The starting design is an 84-residue minibinder that lays two helices against a largely helical target, the UPF0122 protein E7676_05975 from Clostridia.

Target sequence: MFEKNMRFVYLLDFYAELLDEHVRGVMRAYYEDDLSLAEIAEDVGISRQGVRHLIKKGEEQLDFFEARLGLAKRDEELFEICKTIRSISEHLAKSEDFSADSKELLNISEAIMKGNQDVRESN

Starting design: MESEEETDKVIRELLYRIREMYARILSVLKKLIRKLVVRIMESGEDDEDVEEDIERLEQLVYLYKLFKRLLREVEREMDEIEDD

Predicted complex (target, then binder):
């Protein structure tokens, strides 16, 4: 039986745009839209084995990207860090001398988190 | 479909953007640390706000060290891609 590893839903949040268009489409159909191999094969106009090949290729590419970039790994580390930044920024922003820099710190921390998708949206 | 050369270019662009964000946050952290040190040095020892400022300074220094480490990790990955 073909096995579906939901880790790749999570990795797609970070790396989908690095996949070529055909691989990306198949990977999103399979992992995000929960389409069967038969449904994807019909949509794309190739065999089921061709779809399996593209899925395997996409999975290997996502693993390669995470090994080099580590964005998914860093997402867990950054979550608690950004909560700390918010707390500091809120306290320091009460002082007029610190307000602009505190707001910039908060804005940058939000930009850092922007590259991360909320994985819980996928069910 | 896409060459390995195109993939390496995209990875390098992403690492560059991450490096820039970490460099920006380090710059702002440094400014806040400097300002807070000055405020602490200008405060009287009996000022209750001084203790909170010291706590916030410790947090800012911790974050500064953390993002310095993250920046070094990103720069190491950029070097490894170039030496491929």
């Amino acid at each position: 039986m073909f096995e579906k590893n939901m880790r790749f839903v999570y990795l797609l949040d970070f790396y989908a745009e690095l996949l070529d268009e055909h691989v990306r489409g198949v990977m999103r159909a399979y992992y995000e839209d929960d389409l069967s191999l038969a449904e994807i094969a019909e949509d794309v106009g190739i065999s089921r084995q061709g779809v399996r090949h593209l899925i395997k290729k996409g999975e290997e590419q996502l693993d390669f990207f995470e090994a080099r970039l580590g964005l998914a790994k860093r997402d867990e580390e950054l979550f608690e860090i950004c909560k700390t930044i918010r707390s500091i920024s809120e306290h320091l922003a009460k002082s007029e001398d610190f307000s602009a820099d505190s707001k910039e710190l908060l804005n940058i921390s939000e930009a850092i988190m922007k590259g991360n998708q909320d994985v819980r949206e996928s069910n | 479909m896409e060459s390995e050369e195109e993939t390496d270019k995209v990875i390098r662009e992403l690492l560059y953007r991450i490096r820039e964000m970490y460099a920006r946050i380090l710059s702002v952290l440094k400014k806040l640390i400097r300002k807070l040190v000055v405020r602490i040095m200008e405060s009287g020892e009996d000022d209750e706000d001084v203790e909170e400022d010291i706590e916030r300074l410790e947090q800012l220094v911790y974050l500064y060290k953390l993002f310095k480490r993250l920046l070094r990790e990103v720069e190491r990955e950029m070097d490894e891609i170039e030496d491929d």

The binder's first helix runs from target Leu18 and Leu69, past Ile112, Ile108 and Leu105, to Phe98. Its second helix returns along target His91, Ile88, Ile81, Leu78 and Arg74. All structures and binding effects here are computed, not measured, and may be mistaken. Every substitution is in the binder, and each design is built on and compared with the baseline, the leading design at that point, initially the starting one.

Problem: What happens with glutamine in place of Leu36?

Solution: The design is far less likely to bind, by the model. Leu36, on the first helix, rests against target Phe98, and with glutamine no reliable complex emerges. A polar amide is probably a poor partner for that aromatic ring.

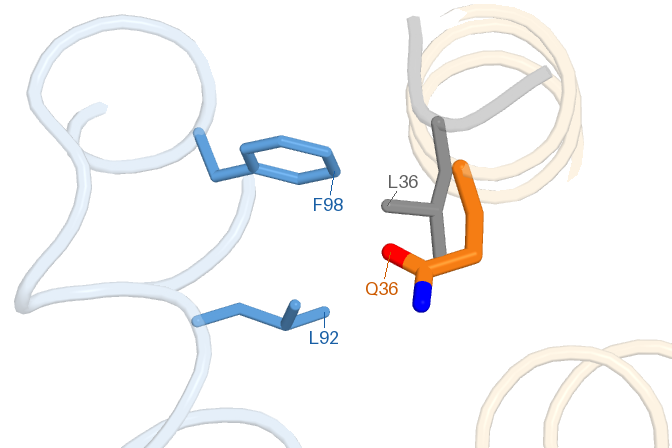
Glutamine in place of Leu36 near target Leu92 and Phe98, with the old side chain gray, the new one orange and target residues blue. These views use one predicted model apiece and draw its polar contacts as dashes; a bond that most other predictions lack is treated as absent in the text.

Problem: How does lysine in place of Phe67 fare?

Solution: It brings a large predicted loss. Phe67, on the second helix, lies against target Leu78 and Ile81, whereas the lysine design cannot be placed with confidence. These hydrocarbon side chains offer nothing to balance a charge, and may need the ring's broad surface.

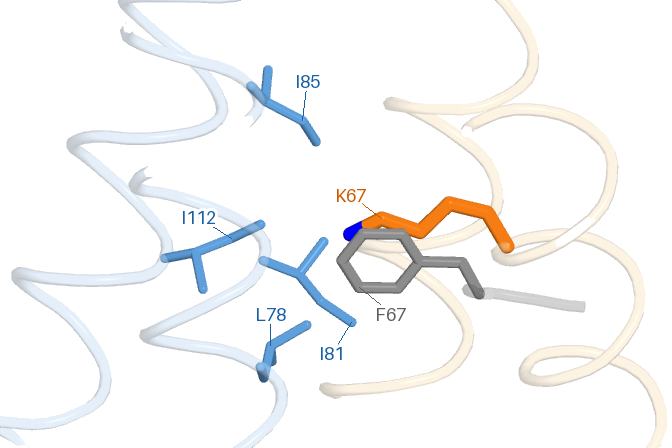
Lysine in place of Phe67, with target Leu78, Ile81, Ile85 and Ile112.

Problem: What does arginine in place of Leu32 do?

Solution: The design underperforms badly in silico. Leu32, on the first helix, touches target Asp101 and Leu105. Arginine could in principle pair with the aspartate, but no dependable arrangement is found, suggesting that a long, charged side chain does not fit here.

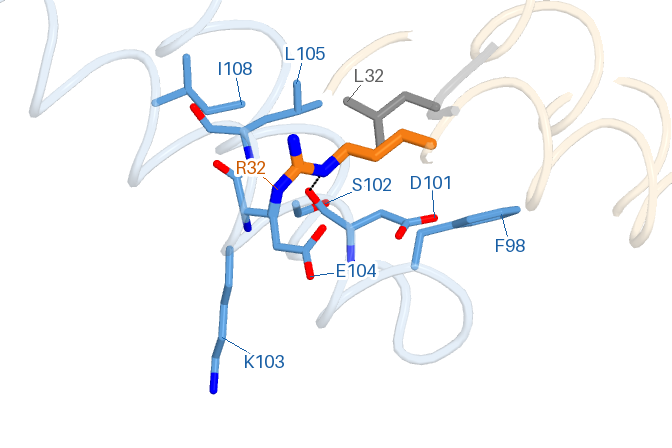
Arginine in place of Leu32, with target residues including Phe98, Asp101 and Leu105.

Problem: And isoleucine in place of Leu32?

Solution: Predicted binding is essentially unchanged. Isoleucine keeps the contacts with target Asp101 and Leu105 and adds Phe98, while small gains and losses occur elsewhere. Matching leucine's size and hydrophobicity seems sufficient, though with no advantage the baseline keeps leucine.

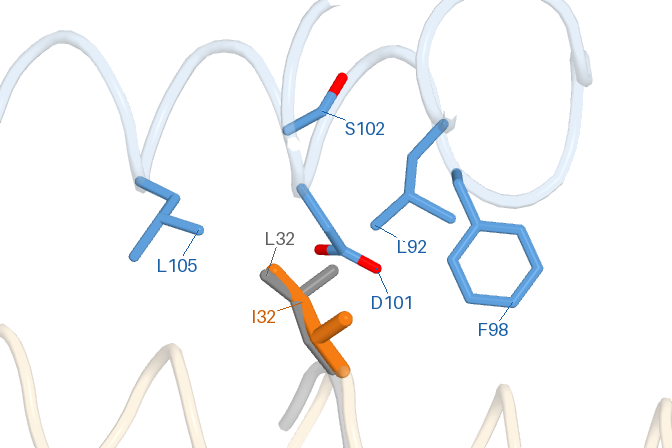
Isoleucine in place of Leu32, with target residues including Phe98, Asp101 and Leu105.

Problem: What follows from methionine in place of Leu36?

Solution: A predicted loss. Methionine still meets target Phe98, and on the second helix binder Leu63 gains target Ile85 as binder Leu60 loses target Ile88. The contacts give no clear explanation, although a flexible, unbranched chain may fit less snugly than leucine.

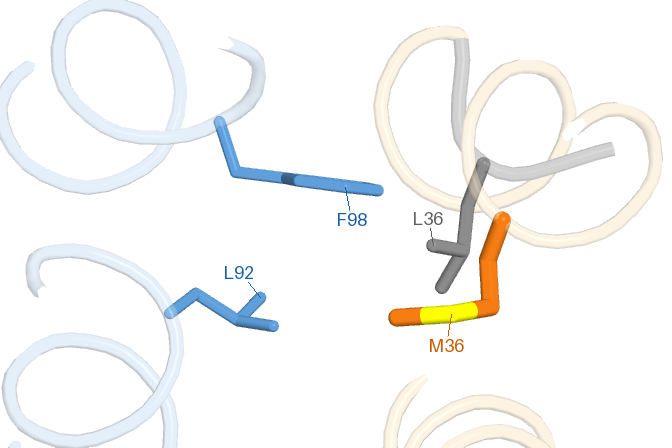
Methionine in place of Leu36, with target Leu92 and Phe98.

Problem: How does the design respond to proline in place of Leu32?

Solution: By the model, it is less likely to bind. Proline touches target Phe98 and Asp101 but gives up Leu105. The binder shifts, losing first-helix contacts with target Leu18, Leu69 and Leu71 while gaining others with Arg74 and Leu78. Proline lacks the backbone hydrogen that a helix needs, so distortion is a plausible cause.

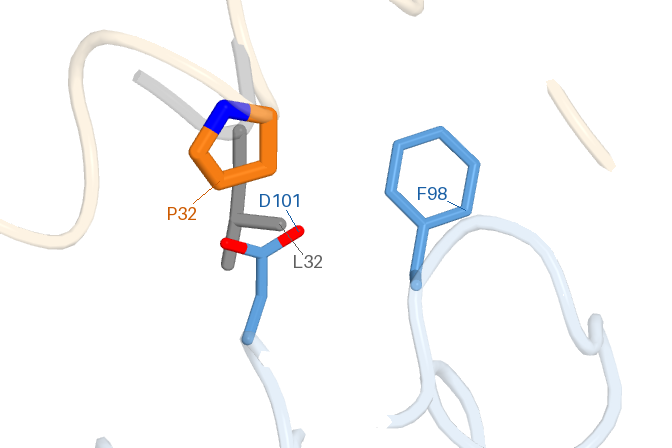
Proline in place of Leu32 near target Phe98 and Asp101, with the old binder laid onto the new pose.

Problem: What about lysine in place of Arg24, tryptophan in place of Leu32 and serine in place of Arg56?

Solution: The predicted loss is large, and no trustworthy complex forms. In the baseline, Arg24 touches target Ile108, Leu32 meets target Asp101 and Leu105, and Arg56 hydrogen-bonds to target His91. Tryptophan may be too bulky and serine too short, but their effects cannot be separated.

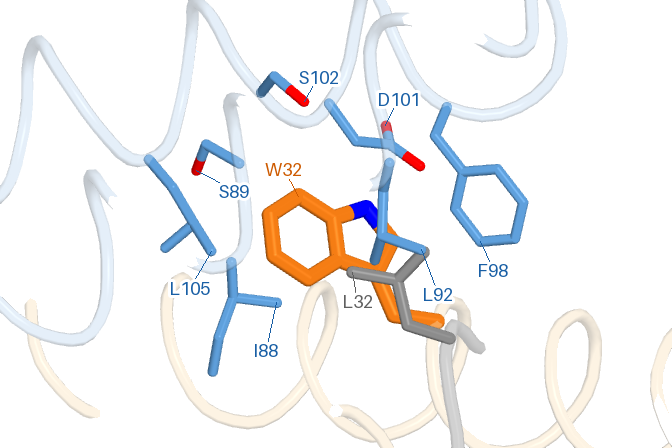
Tryptophan in place of Leu32, with target residues including Phe98, Asp101 and Leu105.

Problem: What comes of lysine in place of Leu14, asparagine in place of Arg24 and threonine in place of Leu70?

Solution: The design is level with the baseline in silico and is not kept. Position 14 trades target Leu18 for Val119, and position 24 retains target Ile108. Thr70 contacts target Arg74, where leucine only grazes Arg74, Glu77 and Leu78. These positions appear to tolerate polar side chains, unless opposing effects cancel.

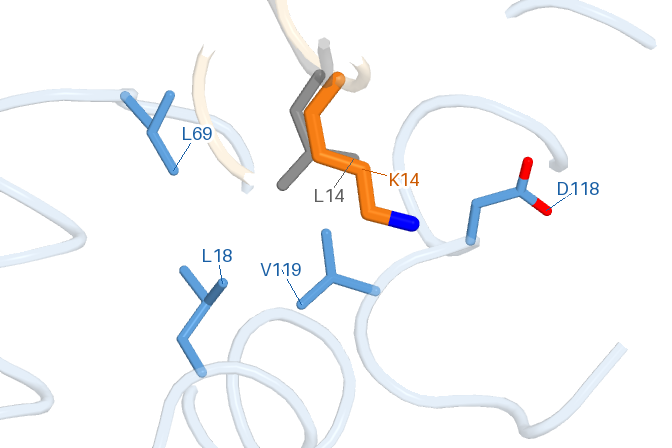
Lysine in place of Leu14, with target Leu18, Leu69, Asp118 and Val119.

Problem: What is the effect of leucine in place of Phe67?

Solution: The design is much less likely to bind, by the model. Leucine holds target Ile81 but loses Leu78. Binder Tyr22 picks up that leucine while leaving target Ile112, and binder Val28 loses target Ile108. Taken with the lysine result, this suggests the site needs phenylalanine's size and shape as well as its hydrophobicity.

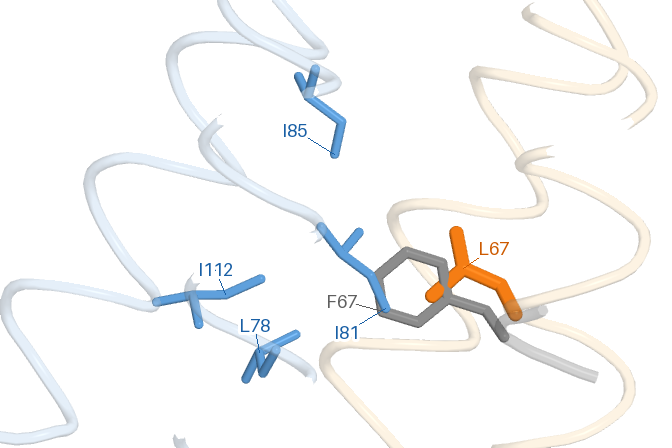
Leucine in place of Phe67, with target Leu78, Ile81, Ile85 and Ile112.

Problem: How do isoleucine in place of Leu15, phenylalanine in place of Leu29 and methionine in place of Lys35 fare together?

Solution: They underperform in silico. Ile15 keeps target Leu69, and Phe29 adds target Ile85 to its Leu105 contact. Met35 stays against target Phe98 but loses lysine's salt bridge to Asp101 and hydrogen bond to the Asp97 backbone. Those polar losses may matter, even though binder Lys31 now pairs with target Asp101, but no substitution is isolated.

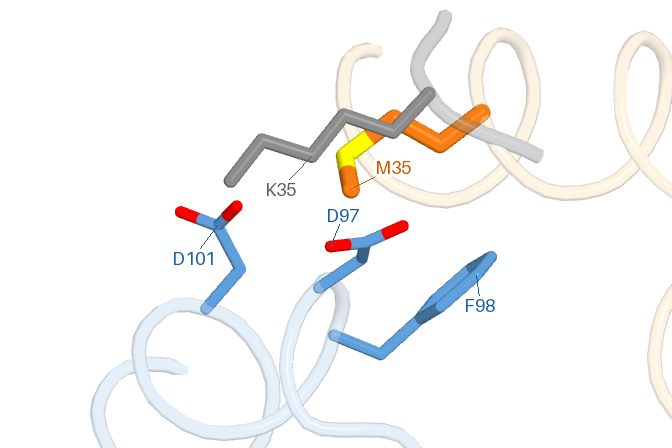
Methionine in place of Lys35, with target Asp97, Phe98 and Asp101.

Problem: What happens with phenylalanine in place of Leu70?

Solution: There is a predicted gain, and this design becomes the baseline. Where leucine only brushes the target, the ring settles against target Arg74, Glu77 and Ile81, and binder Tyr22 gains a hydrogen bond to that arginine. The larger, flat side chain probably fills spare room along the second helix, covering isoleucine and the hydrocarbon stems of the charged residues.

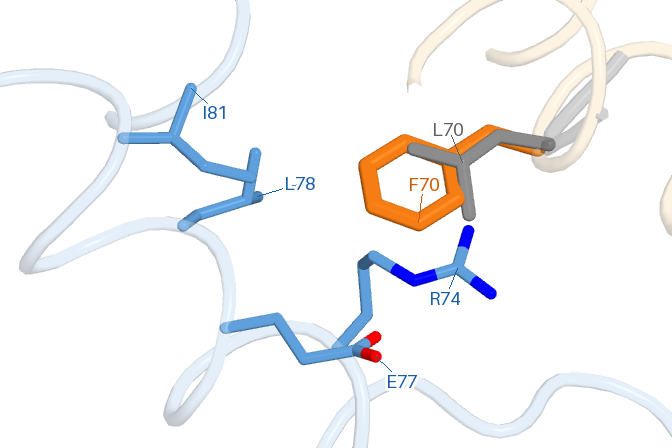
Phenylalanine in place of Leu70, with target Arg74, Glu77, Leu78 and Ile81.

Problem: With Phe70 carried forward, what about glutamine in place of Leu36, leucine in place of Gln59 and asparagine in place of Lys65?

Solution: The combination is less likely to bind, by the model. Gln36 still touches target Phe98, Leu59 adds target Thr84 to its Ile88 contact, and position 65 stays clear of the target. Binder Glu52 loses target His91. Gln36 is the natural suspect, given its earlier result alone.

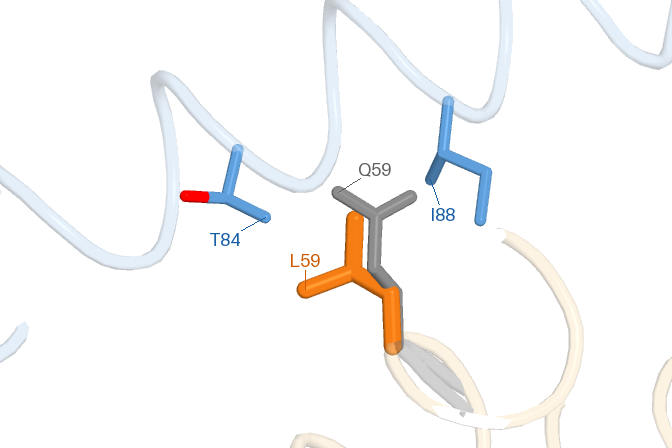
Leucine in place of Gln59, with target Thr84 and Ile88.

Problem: What do isoleucine in place of Lys35, tryptophan in place of Leu36 and isoleucine in place of Leu66 do?

Solution: They cause a steep predicted loss, leaving no credible placement. In the baseline, Lys35 and Leu36 both meet target Phe98, and Leu66 meets target Ile81. Isoleucine cannot reproduce lysine's bonds to target Asp97 and Asp101, and tryptophan may crowd the site, though individual blame is uncertain.

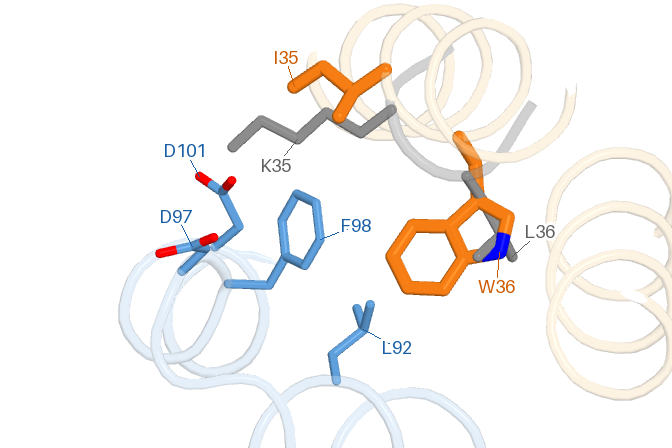
Isoleucine in place of Lys35 and tryptophan in place of Leu36, with target Leu92, Asp97, Phe98 and Asp101.

Problem: What results from glycine in place of Leu14, methionine in place of Leu36 and valine in place of Leu63?

Solution: In silico, this design underperforms. Gly14 gives up target Leu69 and Val119, Met36 keeps target Phe98, and Val63 firms up faint contacts with target Ile81, Thr84 and Ile85. Glycine tends to loosen helices, and Met36 is already a predicted loss alone, so either could contribute.

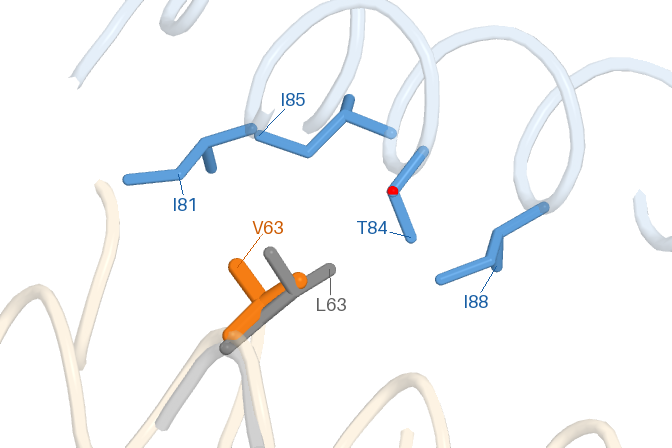
Valine in place of Leu63, with target Ile81, Thr84, Ile85 and Ile88.

Problem: What results from asparagine in place of Leu14, glutamine in place of Arg24 and arginine in place of Lys31?

Solution: This design outperforms the baseline in silico and replaces it. Asn14 leaves target Leu69, keeps Val119 and hydrogen-bonds to the backbone of Arg120, in the target's tail. Gln24 lies against target Ile108, which arginine only skims. Arg31 forms salt bridges with target Asp101 and Glu104, where lysine hardly reaches Asp101. Each change is chemically plausible, but the credit belongs to the set.

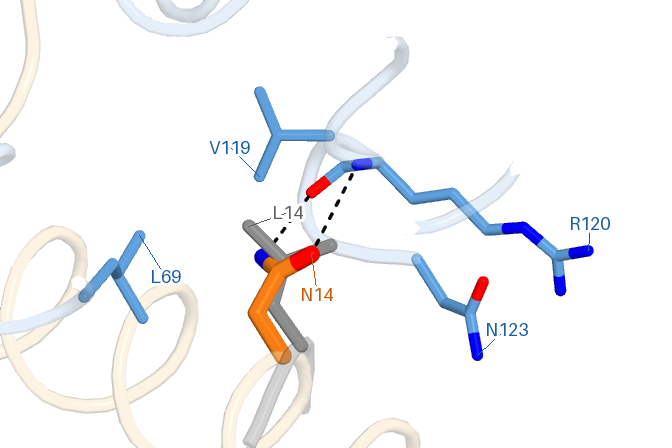
Asparagine in place of Leu14, with target Leu69, Val119, Arg120 and Asn123.

Problem: On this baseline, how do lysine in place of Val10, glutamine in place of Met21 and valine in place of Ile81 fare?

Solution: They give a predicted loss. Lys10 keeps target Leu18 but loses Glu121 and Ser122, and binder Asn14 loses its hydrogen bond to target Arg120. Gln21 still meets target Ile112, while the shorter Val81 scarcely reaches target Arg68. A looser hold on the tail is one possible cause.

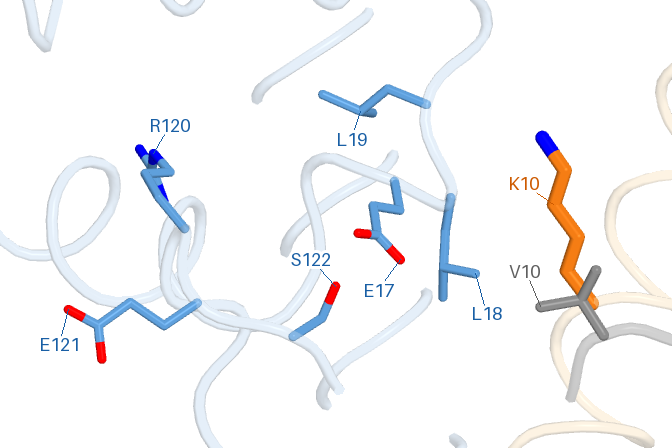
Lysine in place of Val10, with target residues including Leu18, Arg120, Glu121 and Ser122.

Problem: What does leucine in place of Gln59 do alone?

Solution: The design is about as likely to bind, by the model, so glutamine stays. Leucine keeps target Ile88 but loses Thr84. Binder Glu52 and Arg56 lose hydrogen bonds to target His91 and Ser87, respectively, at little apparent cost. This suggests Leu59 is not behind the earlier combination's loss, although the baseline differs.

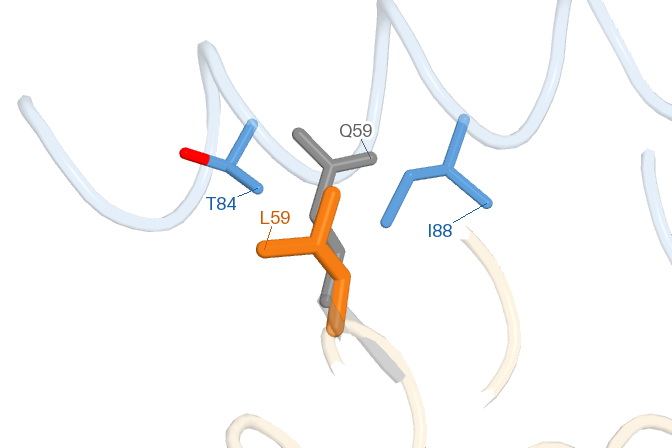
Leucine in place of Gln59, with target Thr84 and Ile88.

Problem: What about lysine in place of Thr7, glutamine in place of Met21 and methionine in place of Leu63?

Solution: The design underperforms severely in silico. Position 7 moves from target Phe65 to Phe64, Gln21 keeps target Ile112, and Met63 adds target Ile81 to its Ile85 contact. Binder Val10 loses target Ser122, and binder Asn14 again loses its hydrogen bond. Both designs with Gln21 do worse, hinting that a nonpolar residue suits it there, but the contacts hardly explain so large a drop.

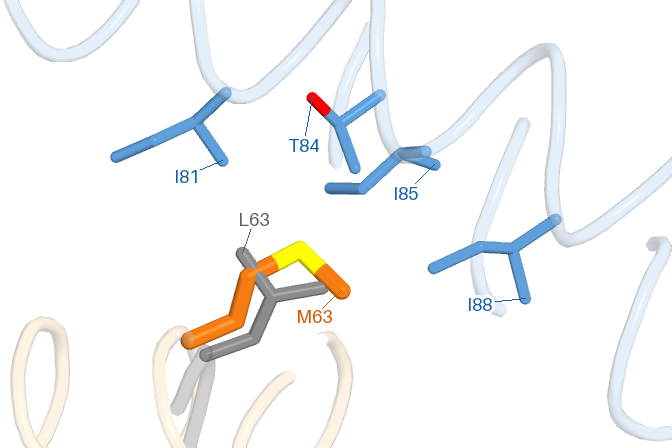
Methionine in place of Leu63, with target Ile81, Thr84, Ile85 and Ile88.

Problem: What follows from isoleucine in place of Asn14, isoleucine in place of Val28 and phenylalanine in place of Glu52?

Solution: Binding is less likely, by the model. Ile14 meets target Leu69, abandoning Val119 and the Arg120 backbone, to which its side chain cannot hydrogen-bond. Ile28 trades target Ile108 for Asp101, and Phe52 loses glutamate's hold on target His91. Releasing the tail may again contribute, though that is not isolated.

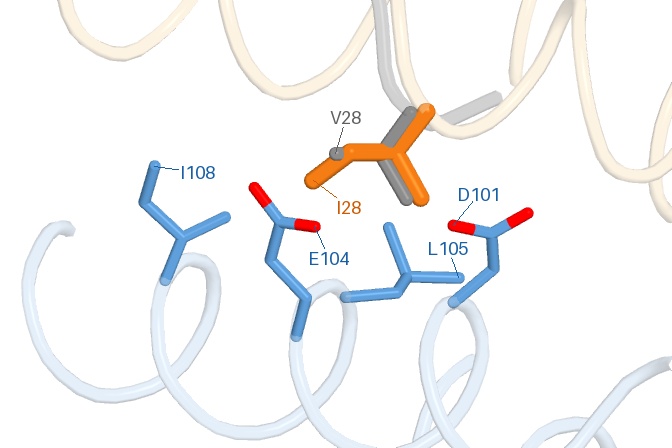
Isoleucine in place of Val28, with target Asp101, Glu104, Leu105 and Ile108.

The best design overall carries Asn14, Gln24, Arg31 and Phe70. It is far more likely to bind than the starting design, by the model, and its interface is predicted with confidence.

Final design: MESEEETDKVIRENLYRIREMYAQILSVLKRLIRKLVVRIMESGEDDEDVEEDIERLEQLVYLYKLFKRFLREVEREMDEIEDD

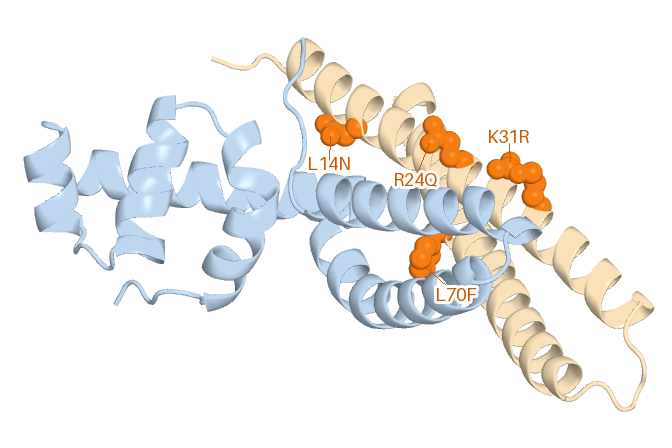
The whole final complex, target pale blue and binder pale orange, with side chains that differ from the start as orange spheres.

Against this target, the predictions favor a closely fitted hydrophobic core: phenylalanine at binder position 67 against target Leu78 and Ile81, phenylalanine at 70 beside target Arg74, Glu77 and Ile81, leucine at 36 against target Phe98, and leucine or isoleucine at 32 against target Leu105.

Around that core, on evidence from combined substitutions only, they favor binder Arg31 and Lys35 facing target Asp101, Gln24 beside target Ile108, Met21 beside target Ile112, and Val10 and Asn14 holding the target's tail. Binder position 59 accepts glutamine or leucine. The predictions disfavor charge at binder positions 32 and 67, proline at 32, leucine at 67, glutamine or methionine at 36 and, less certainly, tryptophan at 32 or 36.